Q: The target is the DUF4625 domain-containing protein from Alistipes: MKKWFLFLIFIACAIPSCELKEVGPEQTTFPVITDEGATIEDGGRVSSVQKVYVQANISNQYGAFYAQVKYDVKWTDKNGVEHTEQKSTNAYYFKATSDTVFYEAIIPAQKAGSTVYWLIVVTNENGLSSVTEAQQYSVYAI

The starting antibody Fv, with VH and VL each numbered sequentially, is: VH: QVQLQQSGDDLVKPGASVKLSCKASGYTFTSHSIDWIKQRPGQGLEWIGRIKPKNGYTYYNEIFKGKATLTVDISSSTAYIQLSSLSSEDSAVYFCARALDGRLGLGYWGQGTSVTVSS VL: DIQMTQSPASLSASVGETVTITCRTSGDVGFRLAWYQQKQGKSPQLLVYNKNVLADGVPSRFSGSGSVTQYTLKISSLQPEDFGNYYCQHPSILKDTFGGGTKVEIK

A model of the two together, with the target as the first chain:
Amino acid sequence: MKKWFLFLIFIACAIPSCELKEVGPEQTTFPVITDEGATIEDGGRVSSVQKVYVQANISNQYGAFYAQVKYDVKWTDKNGVEHTEQKSTNAYYFKATSDTVFYEAIIPAQKAGSTVYWLIVVTNENGLSSVTEAQQYSVYAI
Amino acid sequence: QVQLQQSGDDLVKPGASVKLSCKASGYTFTSHSIDWIKQRPGQGLEWIGRIKPKNGYTYYNEIFKGKATLTVDISSSTAYIQLSSLSSEDSAVYFCARALDGRLGLGYWGQGTSVTVSS
Amino acid sequence: DIQMTQSPASLSASVGETVTITCRTSGDVGFRLAWYQQKQGKSPQLLVYNKNVLADGVPSRFSGSGSVTQYTLKISSLQPEDFGNYYCQHPSILKDTFGGGTKVEIK
């Protein structure tokens, strides 16, 4: 909880019968990612024009504020030199059940010869984050 | 609970190979990667690589490519590191480690295996 | 590749003092920063992960902070059991990087 927000709570409790309510840093519950997947299996291959759709399933019990896909794109240039570019894309809420919140992201098409390594980061309102194991796919030319 | 039990220390000759083990218990072995870390006497920590037991995929620090080979045996919940063409620079303690559930911190460490290369 | 520069390389402090260790990164690592304590002859122990979250069982006198390229580990009210080596670490998808370490000695 931000200090600025806590200060607003204290101001609201200037009302006569109001008890001060402190929403503090006692939140220790991390978001729980219960499953994740993509339109490609770990170690699979996509073409240089295909997007990859990634889904995160998050327990509705512990909350989430936003989610991102972090992905590294690795390629070897014509001189044999390896390059890595670190990127991210937001995942967006698209539905929920009583137990699970679902987020979806799109990794844009990548150039042929690349390997993409990705994982999901979910962050709650208190700034606590959980992550998945990394997965990867390779990119072929059409 | 989560434990990583490493093999006993080794004394080896230059030019030989050695294979060290890291037996995992207290969790589903295929659910988390295993990291390997080298520490020479009196020196800092140096990341060797990571292996995903689920599919055997490996990630190496570039300086250890050709030196270290990471493997797993899922049936025994054991990760291995093989070090080849040993020289005195390979004398070190080797740790295996695993991240906390859903976190980016190595919360579980083996006790380390000391490898001594001598002629 | 992210390079990690840890400072100071060593420090001496008295019991009860507050010390700060700095880890500078060559690029933005966001929350992907951890701190470890290693006592002589032992395995490293995780102190802080996700830049500022204490691992279970770590005393509250330890705290992590920072952003972008500069991160700190603070030890308030230094205790005799706190001497040893401290390492920062950036866990990334393709590789981990450790800082060079800081030796903390008690005066």
């Amino acid at each position: 909880m931000k200090k600025w927000f806590l200060f607003l709570i204290f101001i609201a409790c200037a009302i006569p019968s109001c008890e001060l309510k402190e929403v503090g840093p006692e939140q220790t519950t991390f978001p729980v990612i219960t499953d994740e997947g993509a339109t490609i299996e770990d170690g699979g291959r996509v073409s240089s024009v295909q997007k990859v759709y990634v889904q995160a399933n998050i327990s509705n019990q512990y909350g989430a504020f936003y989610a991102q896909v972090k992905y590294d794109v690795k390629w070897t240039d014509k001189n044999g030199v390896e390059h890595t570019e670190q990127k991210s894309t937001n995942a967006y809420y698209f539905k929920a059940t009583s137990d699970t919140v679902f987020y979806e992201a799109i990794i844009p098409a990548q150039k042929a010869g690349s390997t993409v390594y990705w994982l999901i980061v979910v962050t709650n309102e208190n700034g606590l984050s959980s992550v998945t194991e990394a997965q990867q796919y390779s990119v072929y030319a059409i | 609970q989560v434990q990583l039990q490493q093999s006993g220390d080794d004394l080896v000759k230059p030019g030989a190979s050695v294979k060290l083990s890291c037996k995992a218990s207290g969790y589903t072995f295929t659910s988390h990667s295993i990291d390997w870390i080298k520490q020479r006497p009196g020196q800092g920590l140096e990341w060797i690589g990571r292996i995903k037991p689920k599919n055997g995929y490996t990630y190496y620090n570039e300086i250890f490519k050709g030196k270290a080979t990471l493997t797993v045996d899922i049936s025994s919940s054991t990760a291995y590191i093989q070090l080849s063409s040993l020289s005195s620079e390979d004398s070190a303690v080797y740790f295996c480690a695993r991240a906390l559930d859903g976190r980016l911190g190595l919360g579980y460490w083996g006790q380390g295996t000391s490898v001594t290369v001598s002629s | 590749d992210i390079q990690m520069t840890q400072s100071p390389a060593s420090l001496s402090a008295s019991v009860g003092e507050t010390v700060t260790i700095t880890c500078r990164t060559s690029g933005d690592v966001g929350f992907r920063l951890a701190w470890y304590q290693q006592k002589q002859g032992k395995s490293p122990q995780l102190l802080v992960y996700n830049k500022n979250v204490l691992a279970d069982g770590v005393p509250s006198r330890f705290s992590g902070s920072g952003s972008v390229t500069q991160y700190t580990l603070k030890i308030s009210s230094l205790q005799p059991e706190d001497f040893g080596n401290y390492y920062c670490q950036h866990p990334s998808i393709l590789k981990d990087t450790f800082g060079g370490g800081t030796k903390v000695e008690i005066k």

A: Every structure and binding outcome here comes from prediction, and none is measured.

Q: The first round is VL I93W, in CDR-L3. Is predicted binding up, down or flat?

A: Far down. VL Ile93 rests on a target strand surface made of Lys70, Tyr71, Asp72, Tyr117, Trp118 and Leu119. With tryptophan, no reliable complex is predicted, so its contacts are unknown. The large, rigid indole probably cannot fit where the compact isoleucine does.

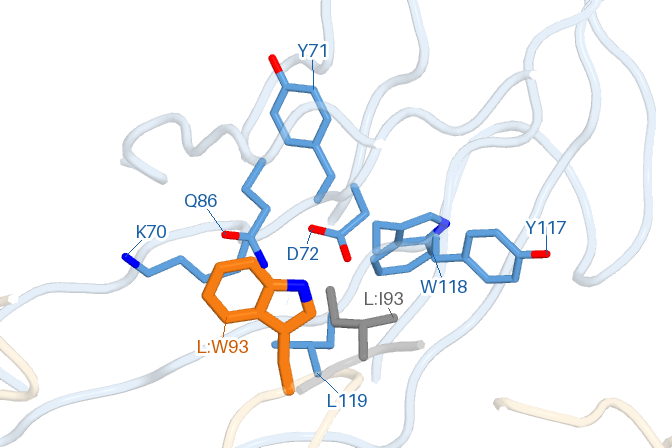
VL I93W near target Lys70, Asp72, Tyr117 and Leu119, with the old side chain grey, the new one orange and target residues blue. Here and below, any dashes link polar atoms that lie close in one sampled model; a bond that most other predictions lack is treated as absent in the text.

Q: Should VH R103S, in CDR-H3, go into affinity maturation?

A: No, it seems to undermine predicted binding badly. VH Arg103 lies against target Phe30 and hydrogen-bonds to target Ser130. Serine leaves the binding arrangement uncertain, plausibly because it lacks the reach to serve both partners.

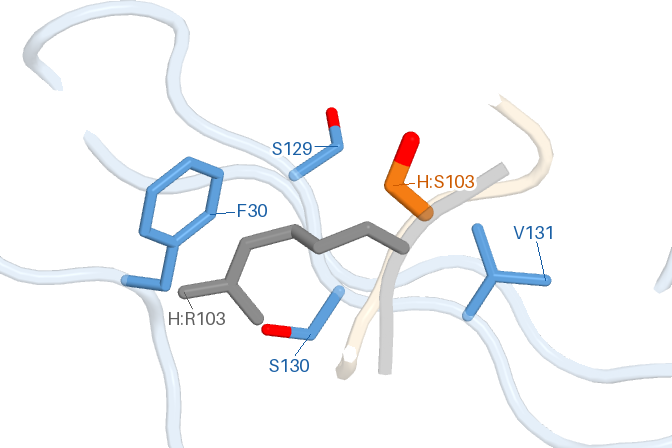
VH R103S with target Phe30, Ser129, Ser130 and Val131.

Q: Does VL S92F, in CDR-L3, favour binding or disfavour it?

A: The prediction disfavours it. VL Ser92 only grazes target Gln86, whereas phenylalanine reaches target Lys70, Asp72 and Leu119. VH Lys65 also gains a salt bridge to target Glu82. However, VL Ile93 loses target Lys70 and VL Phe31 loses target Val131, so the ring may be displacing useful neighbours.

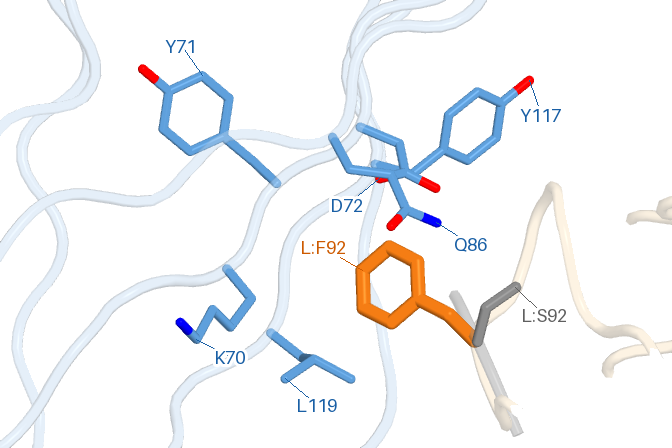
VL S92F with target Lys70, Asp72, Gln86 and Leu119.

Q: After VH S33H, in CDR-H1, does the binder attach better than before?

A: No, it is predicted to attach less well. VH Ser33 hydrogen-bonds to target Glu133 through both backbone and side chain. Histidine still bonds to that glutamate and presses against it, but the backbone bond goes, as does the bond from VH Tyr59 to target Gln136. New contacts with target Glu82 and Thr84 elsewhere do not compensate. A small side chain probably lets the glutamate approach the backbone.

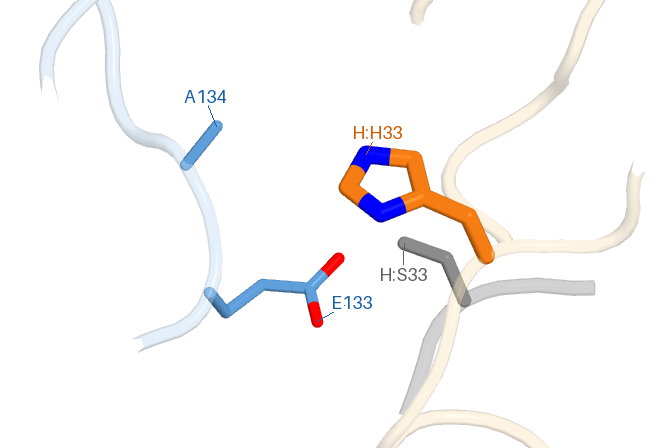
VH S33H with target Glu133 and Ala134.

Q: Were the binder to carry VH K52H, in CDR-H2, how would it fare against the reference, the best design so far?

A: Likely far worse, with no dependable pose predicted. VH Lys52 forms a salt bridge with target Asp42 and a hydrogen bond to the backbone of target Ala134. Histidine is shorter and mostly uncharged at neutral pH, so it presumably cannot link those loops. The starting design remains the reference.

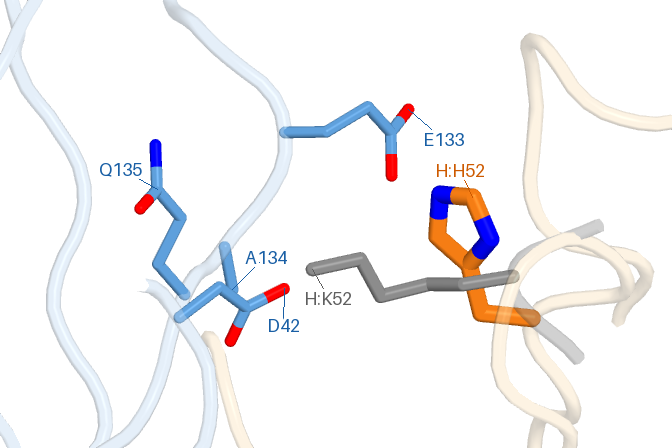
VH K52H with target Asp42, Glu133, Ala134 and Gln135.

Q: Up, down or flat after VH G105E, in CDR-H3?

A: Up in the prediction, so this becomes the reference. Neither glycine nor glutamate holds a steady target contact. Elsewhere, VH Arg103 gains a hydrogen bond to the backbone of target Ser129, and VL Asn50 to that of target Gly127. VH Tyr59 loses its bond to target Gln136, and VL Phe31 leaves target Val121 and Val131. Replacing a flexible glycine may settle the loop, but the contacts offer no clear explanation.

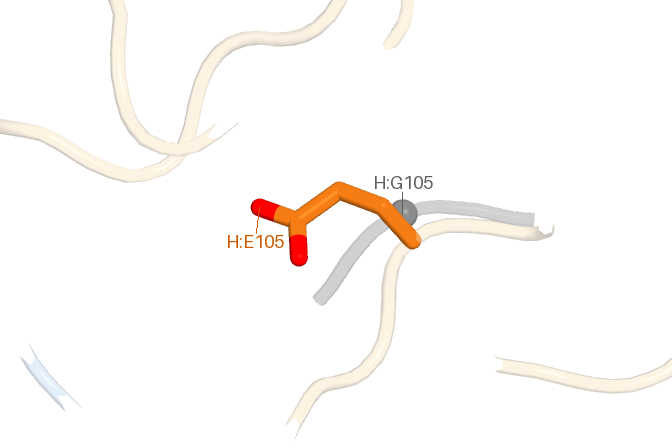
VH G105E, with no target residue near enough to be drawn.

Q: Should VH Y57L, in CDR-H2, be carried into maturation?

A: Yes, it seems to boost predicted binding, and it joins VH G105E in the reference. Tyrosine lies against target Asp42, Gly43 and Gln136, and leucine keeps Asp42 and Gln136. VL Asn50 also loses its bond to target Gly127. Since the gain comes without added contacts, the smaller aliphatic side chain may simply fit more comfortably.

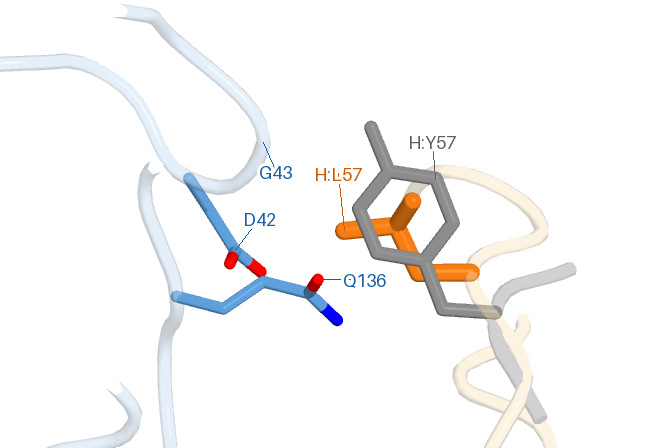
VH Y57L with target Asp42, Gly43 and Gln136.

Q: At the same position, does VH L57N favour binding or disfavour it?

A: It disfavours predicted binding. Asparagine only brushes target Asp42 and Gln136, where leucine sits firmly. Although both partners are polar, asparagine finds no steady hydrogen bond, which suggests that nonpolar packing against them matters more.

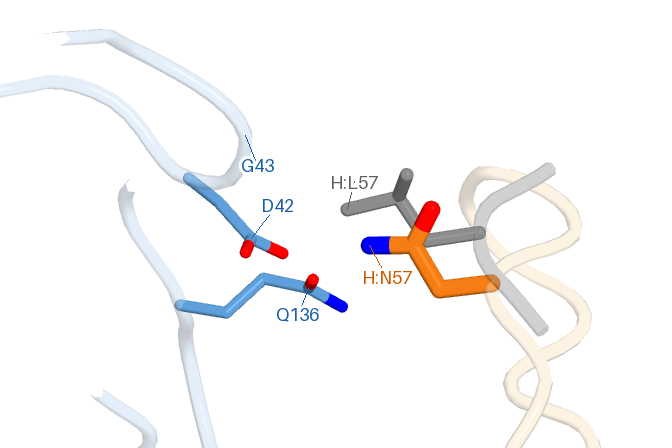
VH L57N with target Asp42, Gly43 and Gln136.

Q: Does the binder attach better after VL L94P, in CDR-L3?

A: No, it is expected to attach much less well. VL Leu94 contacts target Asp72 and Tyr117; proline keeps Tyr117 but trades Asp72 for target Lys74. Next door, VL Ile93 loses target Lys70 and Tyr71 and picks up target Ala134. Proline restricts the backbone and may shift the loop off its seat. VH Lys65 no longer sits near the like-charged target Lys74, but that does not rescue the design.

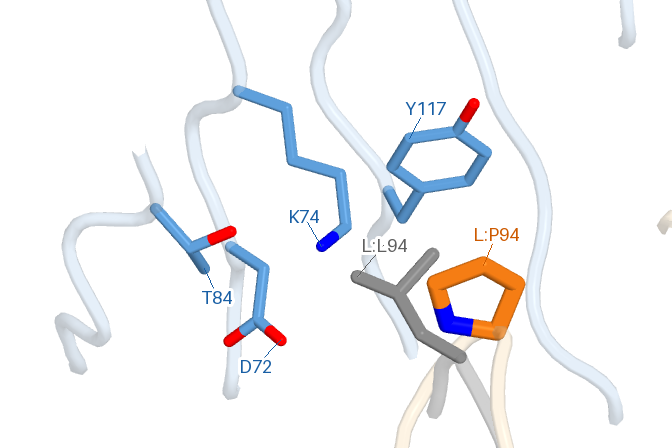
VL L94P with target Asp72, Lys74, Thr84 and Tyr117.

Q: How would a binder carrying VH L57G fare relative to the reference?

A: Likely worse, by the prediction. Glycine has no side chain to replace leucine's packing against target Asp42 and Gln136, and it may loosen CDR-H2. VH Arg103 gains packing against target Ser129 and VL Asn50 regains its bond to target Gly127, apparently without making up the loss.

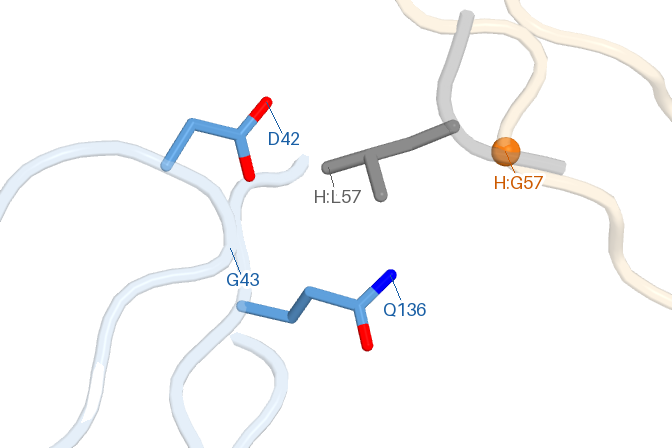
VH L57G with target Asp42, Gly43 and Gln136.

Q: And VH L57A: up, down or flat?

A: Predicted binding is down, so leucine stays. Alanine loses target Asp42 and only skims target Gln136, while VH Leu104 loses target Leu119. With tyrosine, asparagine, glycine and alanine all trailing leucine, the position appears to suit a medium-sized nonpolar side chain.

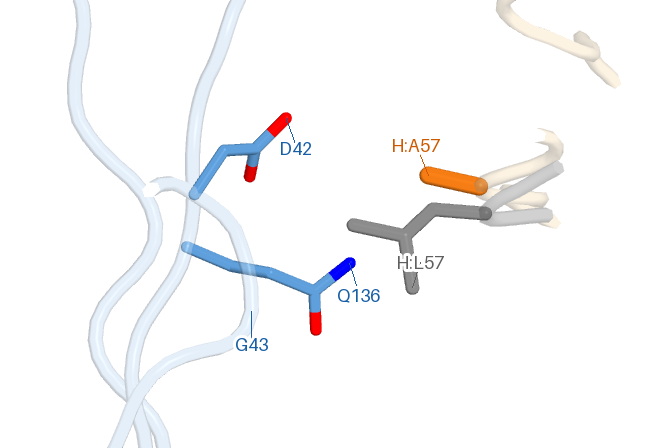
VH L57A with target Asp42, Gly43 and Gln136.

Q: Should VL N50S, in CDR-L2, go into maturation?

A: It is optional, as predicted binding seems about the same, and the reference keeps asparagine. VL Asn50 touches target Phe30, while the shorter serine makes no lasting contact. That particular contact appears to contribute little.

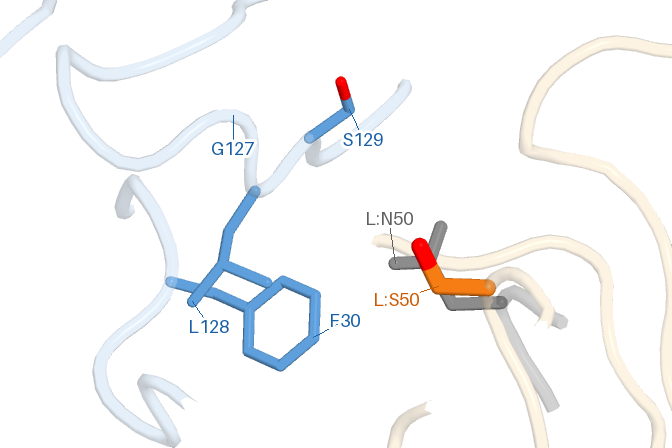
VL N50S with target Phe30, Gly127, Leu128 and Ser129.

Q: Does VH G102A, in CDR-H3, favour binding or disfavour it?

A: Neither, the prediction suggests, so glycine stays. Both residues make the same backbone-to-backbone hydrogen bond with target Val131, which needs no side chain. Other contacts shuffle: VH Arg103 loses target Phe30, VH Leu104 loses target Val131 and VL Ile93 loses target Tyr71, while VH Leu57 gains target Gly43 and VH Lys65 pairs with target Glu82. These changes may roughly cancel.

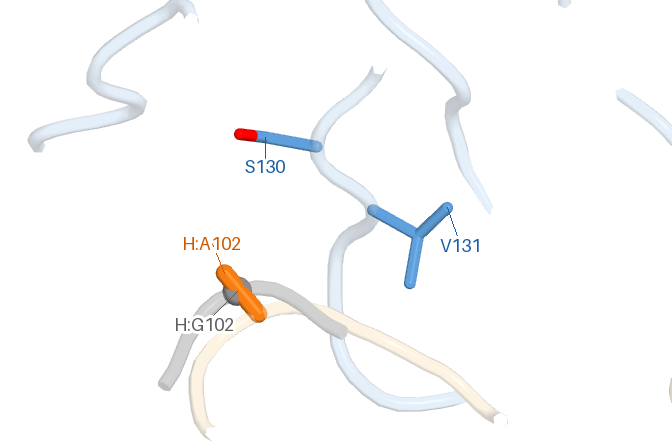
VH G102A with target Ser130 and Val131.

Q: After VL I93F, in CDR-L3, does the binder attach better?

A: No, it is modelled as attaching less well. Phenylalanine keeps isoleucine's contacts with target Lys70, Tyr71, Asp72, Tyr117 and Leu119 and adds target Trp118 and Ala134. But VH Ser33 loses its backbone bond to target Glu133. Given the larger drop with tryptophan, aromatic bulk here probably disturbs the fit elsewhere, even while touching more of the target.

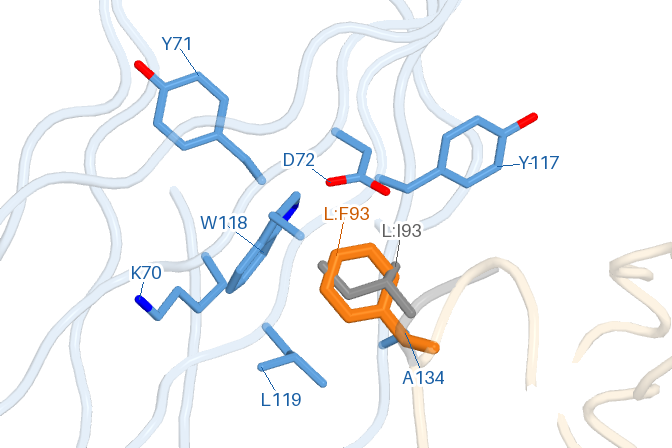
VL I93F with target Lys70, Asp72, Tyr117, Trp118, Leu119 and Ala134.

Q: Were the binder to carry VL R32M, in CDR-L1, how would it compare with the reference?

A: Likely better, and the predicted gain makes it the new reference. VL Arg32 has no stable target contact, whereas methionine settles against target Val131, though VH Leu104 loses target Leu119. A flexible, uncharged side chain plausibly suits this hydrophobic spot better than a charge that has no target partner.

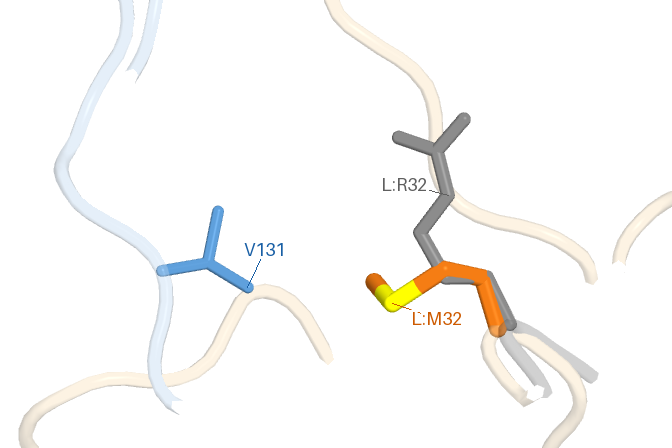
VL R32M with target Val131.

Q: Which design is best overall?

A: The one carrying VH G105E, VH Y57L and VL R32M. It is predicted to bind far better than the start, with a confidently modelled interface. Its sequence is: VH: QVQLQQSGDDLVKPGASVKLSCKASGYTFTSHSIDWIKQRPGQGLEWIGRIKPKNGLTYYNEIFKGKATLTVDISSSTAYIQLSSLSSEDSAVYFCARALDGRLELGYWGQGTSVTVSS VL: DIQMTQSPASLSASVGETVTITCRTSGDVGFMLAWYQQKQGKSPQLLVYNKNVLADGVPSRFSGSGSVTQYTLKISSLQPEDFGNYYCQHPSILKDTFGGGTKVEIK

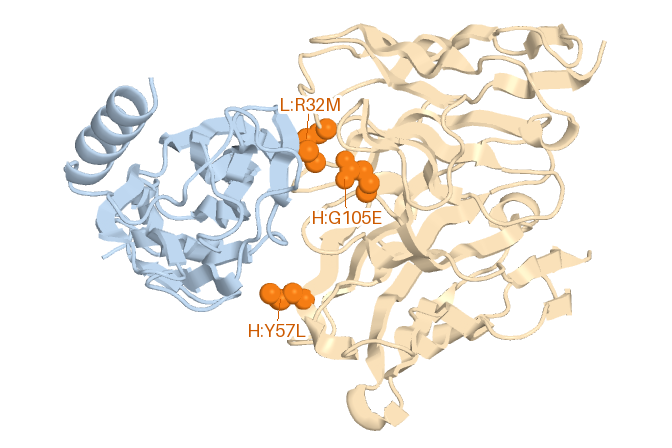
The whole final complex, with the target pale blue, the binder pale orange and the side chains that differ from the start as orange spheres.

Q: What does this target want from a binder?

A: The predictions favour a long, positive side chain at VH Lys52 for target Asp42 and the backbone of target Ala134, and a small polar one at VH Ser33 for target Glu133. In CDR-H3, they favour VH Arg103 reaching target Phe30 and Ser129, a backbone bond from VH position 102 to target Val131, and glutamate over glycine at VH position 105, for unclear reasons.

Elsewhere they favour moderately sized nonpolar side chains: VL Ile93 and Leu94 on the strands around target Asp72 and Tyr117, VH Leu57 against target Asp42 and Gln136, and VL Met32 on target Val131. Alanine at VH position 102 and serine at VL position 50 seem tolerated.

They argue against aromatic rings at VL positions 92 and 93, proline at VL position 94, histidine at VH positions 33 and 52, serine at VH position 103, and a tiny or polar residue at VH position 57. Extra contacts are not expected to help when they cost the interactions around them.